NrdH-redoxin is a small redox protein related to the glutaredoxins. The site considered here is an exposed β-strand edge with its neighboring loops and helices, and the binder is a nanobody.

Target sequence: MSVTIYTTPTCQYCKMAKQYFQENNIDYTEYDVSENEEKRSEMVEKSGQMGVPVIDVEGQLIVGFDKSVVAEALESSEQTGEAEKQAEEQSASGESKAA

Starting nanobody: QVQLVESGGGLVQAGGSLRLSCAASGLTSSIYSTAWFRRAPGKEREFVAAISWSGGRTYYADSVKGRFTISRDHAKNTVSLQMNSLRPEDTAVYYCAAGRIIDIYRPYREERYKYWGQGTRVTVSA

Residues are numbered sequentially along each chain, not by an antibody scheme. All structures here are computed, so every effect on binding is a prediction, not a measurement.

Initially, the nanobody's CDR3 loop pairs backbone to backbone with target Leu61 and Val63, while CDR2 reaches the target's acidic Asp66 and Glu72. Each design edits the current lead, the best nanobody so far, and edits carry forward only when they produce a new lead.

## Design 1: Asp103Asn + Glu110Pro

In CDR3, Asp103 rests against target Val63, while Glu110 has no lasting target contact. The design scores far below the starting nanobody, and no reliable complex emerges. Losing the aspartate's charge or constraining the backbone with proline could disturb the loop, but the effects cannot be separated.

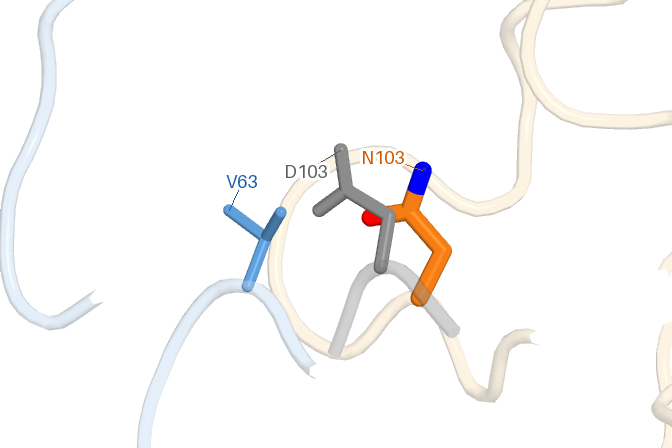
Asp103Asn overlaid on the earlier pose near target Val63, with the old side chain gray, the new one orange and target residues blue. The close-ups each come from a single predicted structure, whose polar contacts are dashed; the description keeps to bonds found in a majority of the models.

## Design 2: Arg57Asp + Ile104Val

Arg57 in CDR2 forms a salt bridge with target Asp66. Ile104 in CDR3 pairs with the backbone of target Val63 and touches Ile62, Gly64, Phe65, Asp66 and Val69. The calculation disfavors the combination. Val104 keeps the backbone pairing, but Asp57 loses the bridge and lies near target Glu72, making charge repulsion a likely cost.

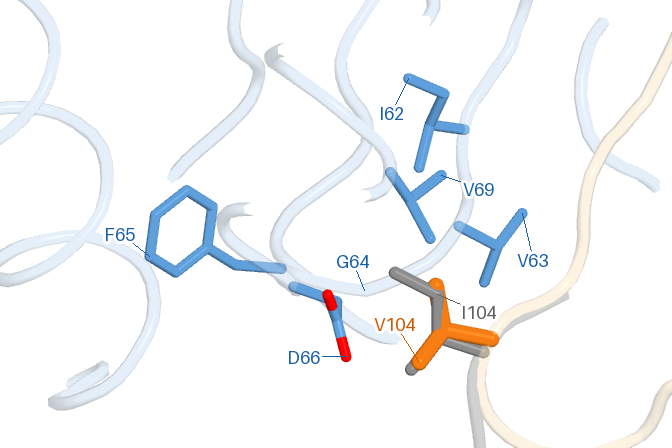
Ile104Val beside target Ile62 through Asp66 and Val69.

## Design 3: Arg109Thr

Arg109 in CDR3 makes no persistent contact with the target. Its replacement underperforms the starting nanobody in silico. Thr109 makes none either, so the contacts leave this result unexplained.

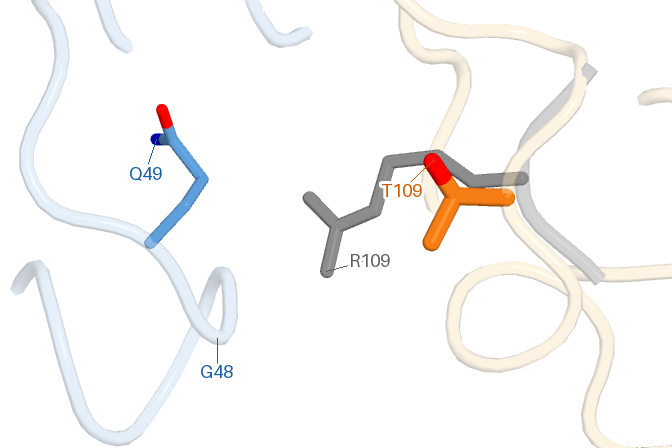
Arg109Thr with target Gly48 and Gln49.

## Design 4: Ser54Arg + Ile104Val

Ser54 in CDR2 hydrogen-bonds to target Glu72, and Ile104 lies along the target strand and the loop after it. This design scores above the start and becomes the current lead.

Arg54 lies against target Glu72 and bonds to it through the backbone, while Val104 preserves the strand pairing. Binder Ser52 gains a hydrogen bond to Glu72, and binder Trp53 meets target Gln60 and Ile62, although binder Arg57, Arg100 and Tyr105 lose contacts. Arginine plausibly suits this acidic helix, but neither edit can be credited alone.

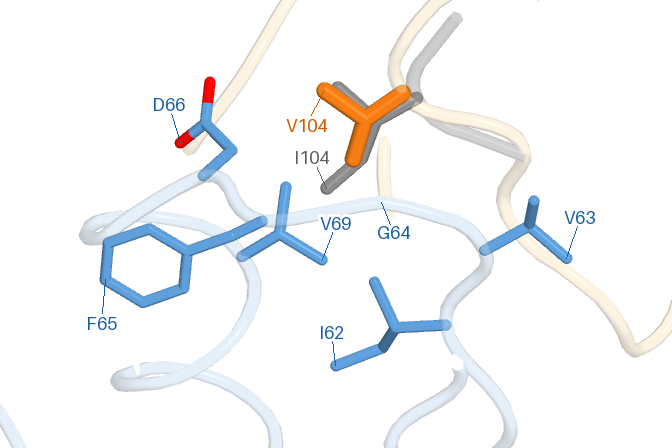
Ile104Val with target Val63, Gly64, Phe65 and Asp66.

## Design 5: Ser52Ala + Asp103Gly

Ser52 in CDR2 offers its hydroxyl to target Glu72, and binder Asp103 touches target Val63. The pair is strongly disfavored against the current lead, with no dependable pose. Alanine cannot make the hydroxyl bond and glycine may loosen CDR3, so either could be responsible.

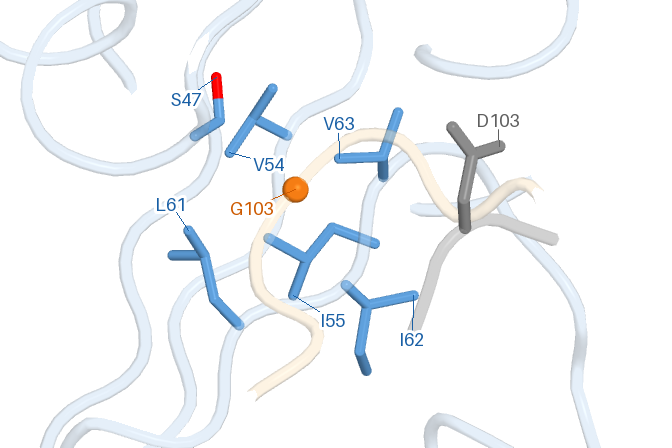
Asp103Gly overlaid on the earlier pose, near target Ser47, Leu61 and Val63.

## Design 6: Trp53Val + Asp103Ile

Trp53 in CDR2 covers target Gln60, Ile62, Val69 and Ala73, and its backbone bonds to Glu72. Binder Asp103 adjoins target Val63. The design scores far below the current lead and cannot be placed with confidence. Both new side chains are β-branched and might distort their loops, though their separate effects are unknown.

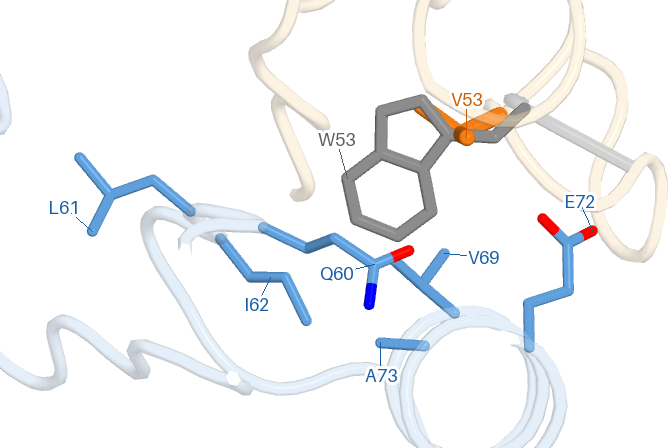
Trp53Val overlaid on the earlier pose, among target Gln60, Ile62, Val69 and Ala73.

## Design 7: Trp53Leu

Here only Trp53 changes, giving up the ring that spans the target's strand and helix. The edit is predicted to be neutral, and the current lead stands. Leu53 loses the packing but keeps the backbone bond to target Glu72. New contacts may compensate: binder Tyr32 meets target Gln60, and binder Tyr105 bonds to the backbone of target Phe65.

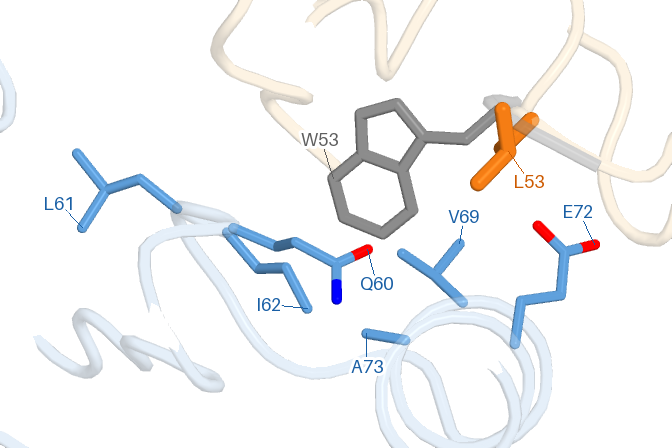
Trp53Leu with target Gln60, Ile62, Val69 and Glu72.

## Design 8: Gly55Arg

Gly55 in CDR2 hydrogen-bonds through its backbone to target Glu72. Arginine here is predicted to be strongly deleterious, and the model finds no convincing complex. Glycine allows backbone angles that other residues resist, so the shape of this turn may matter more than added positive charge.

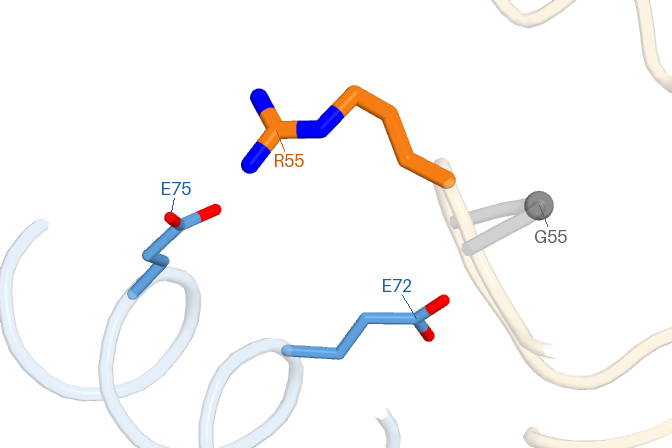
Gly55Arg overlaid on the earlier pose, beside target Glu72 and Glu75.

## Design 9: Tyr59Trp

Tyr59 in CDR2 only grazes target Val69. The variant outperforms the current lead in silico and replaces it. Trp59 now packs against Val69, and binder Tyr105 regains its bond to the backbone of target Phe65. The larger ring probably covers nonpolar surface that tyrosine hardly reaches.

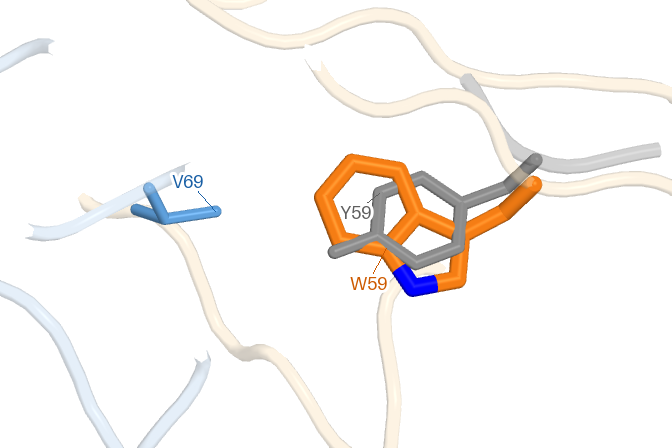
Tyr59Trp beside target Val69.

## Design 10: Ile102Leu + Arg106Ile

In CDR3, Ile102 pairs with the backbone of target Leu61 and Val63 and touches Val69, while Arg106 brushes target Gln49. The calculation strongly disfavors this design and yields no trustworthy pose. Leucine may support the extended strand less well than β-branched isoleucine, but the loss of arginine could also contribute.

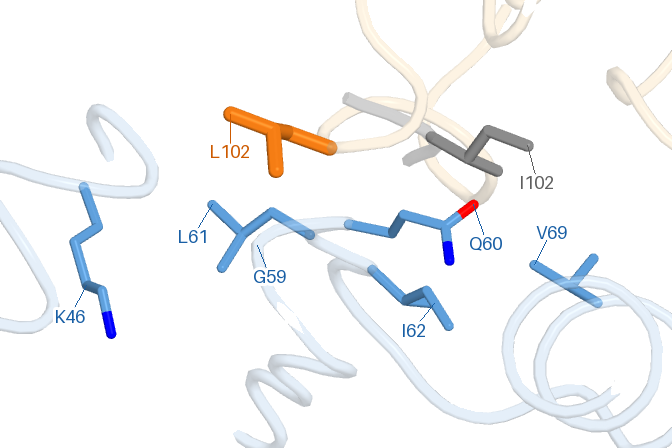
Ile102Leu overlaid on the earlier pose, near target Leu61, Ile62 and Val69.

## Design 11: Asp103Val

Binder Asp103, which leans on target Val63, now changes alone. The result falls far below the current lead, without a reliable pose. Every design that replaces this aspartate has fared similarly, and this one isolates the position. Its modest target contact does not explain the sensitivity; it may instead help hold CDR3 in shape.

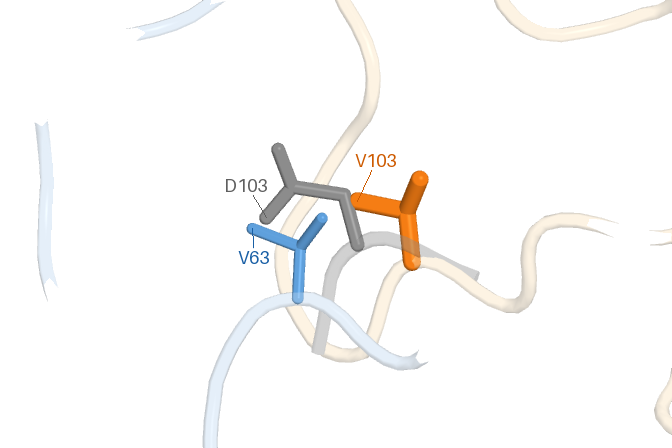
Asp103Val beside target Val63.

## Design 12: Gly56Lys + Ile101Tyr

The backbone of Gly56 in CDR2 bonds to target Glu72, and Ile101 in CDR3 touches target Leu61. The design scores below the current lead.

Lys56 keeps the backbone bond and forms a salt bridge with target Glu75, while binder Arg54 loses the bridge it makes there in the current lead. Tyr101 adds contacts with target Val63 and the backbone of Ser47. The lysine may merely displace an existing interaction, but the contacts do not clearly explain the decline.

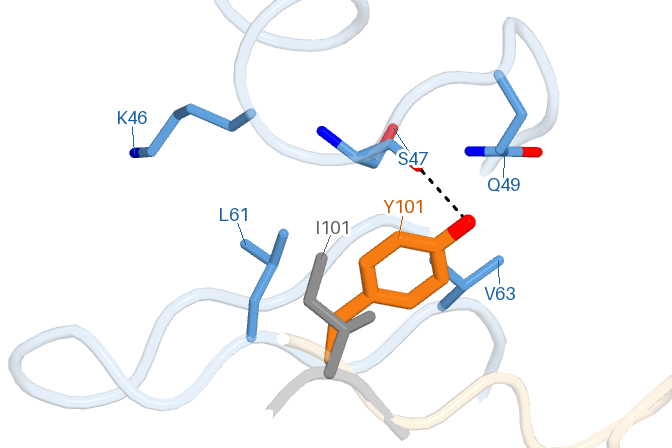
Ile101Tyr with target Ser47, Leu61 and Val63.

## Design 13: Trp53Leu + Val104Thr

Binder Trp53 spans the target's strand and helix, while Val104 pairs with target Val63 and touches Gly64 and Asp66. The design scores about level with the current lead and is not kept.

Leu53 again retains only its backbone bond. Thr104 preserves the pairing and adds a hydrogen bond to the Val63 backbone, while binder Tyr105 loses its bond to target Phe65. With some new packing elsewhere, gains and losses appear to balance.

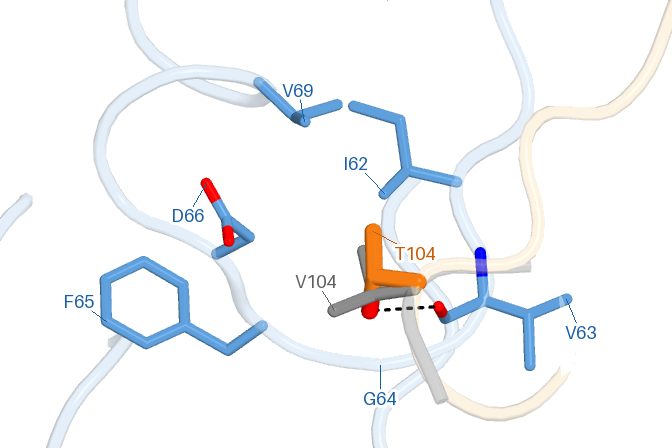
Val104Thr beside target Ile62 through Asp66 and Val69.

## Design 14: Ser52Asn + Arg54Tyr

Binder Ser52 and Arg54 both hydrogen-bond to target Glu72, and Arg54 also bridges to target Glu75. The variant underperforms the current lead by a wide margin in silico, and its placement is uncertain. Asparagine may crowd the glutamate, and tyrosine cannot form the salt bridge, but neither edit is tested alone.

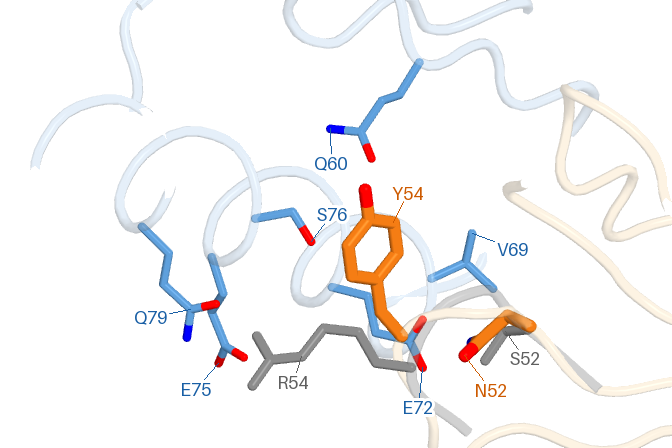
Ser52Asn + Arg54Tyr overlaid on the earlier pose, near target Glu72, Glu75 and Ser76.

## Design 15: Arg54Lys

This edit keeps the positive charge of Arg54, which contacts target Glu72 and Glu75. It is predicted to be neutral, leaving the current lead in place. The pose shifts, and Lys54 retains the Glu72 contacts and touches target Ser76 without bridging to Glu75. That particular bridge therefore seems dispensable.

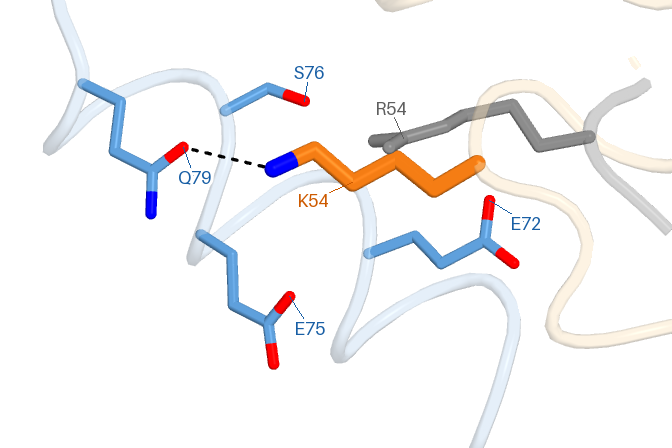
Arg54Lys with target Glu72, Glu75, Ser76 and Gln79.

## Design 16: Arg112Leu

Arg112 in CDR3 hydrogen-bonds to the backbone of target Ser47. The edit is favored by the calculation and gives a new lead. Leu112 has no stable target contact, but binder Arg109 now bonds to the backbone of target Ser47 and Gly48, and binder Arg106 to target Gln49. The benefit is probably indirect, with neighboring arginines settling where the old side chain competed with them.

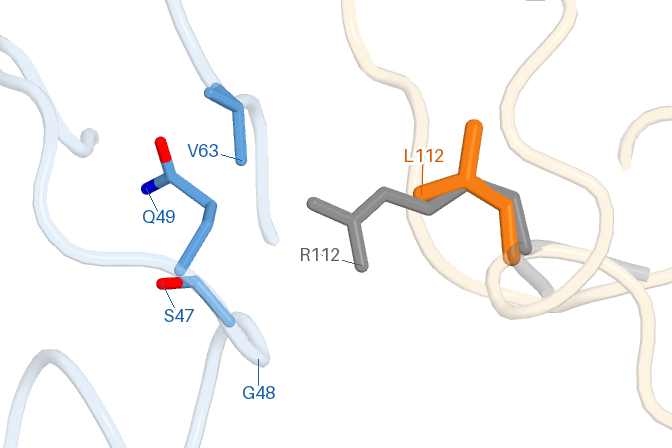
Arg112Leu with target Ser47, Gly48, Gln49 and Val63.

## The resulting nanobody

Design 16 is the best overall. It carries Ser54Arg + Tyr59Trp + Ile104Val + Arg112Leu, scores far above the start and has a confidently predicted interface.

Final sequence: QVQLVESGGGLVQAGGSLRLSCAASGLTSSIYSTAWFRRAPGKEREFVAAISWRGGRTWYADSVKGRFTISRDHAKNTVSLQMNSLRPEDTAVYYCAAGRIIDVYRPYREELYKYWGQGTRVTVSA

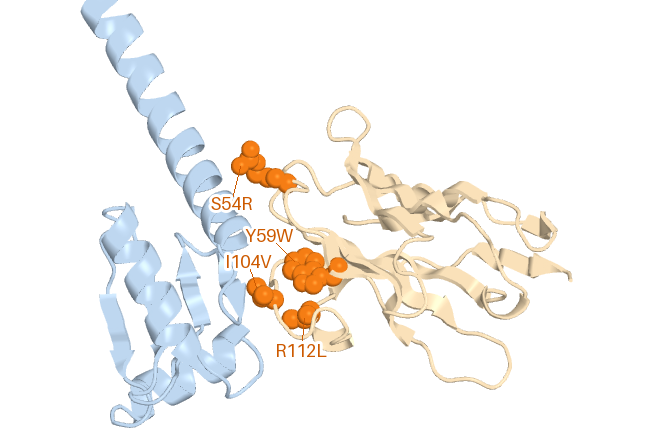
The final complex, with the target pale blue, the binder pale orange and side chains that differ from the start as orange spheres.

The predictions favor a binder whose CDR3 pairs with the target strand at Leu61 and Val63. Binder positions 102 and 104 carry this pairing with β-branched residues: isoleucine at 102 and valine at 104, where threonine also appears tolerated. Aspartate is preferred between them. Arg106 and Arg109 engage the target around Ser47 to Gln49, with leucine favored over a further arginine at 112.

In CDR2, the predictions favor surrounding target Glu72 with the Ser52 hydroxyl and the loop's backbone. The best models have arginine or lysine at 54, Arg57 facing target Asp66, and a large aromatic ring at 59 over target Val69. Position 53 accepts tryptophan or leucine.

The clearest edits to avoid are replacing binder Asp103 and putting arginine at 55, followed by threonine at 109. An acid at 57, replacements of Ser52 or Ile102, and added bulk at 56 and 101 are also disfavored, though only as parts of paired edits.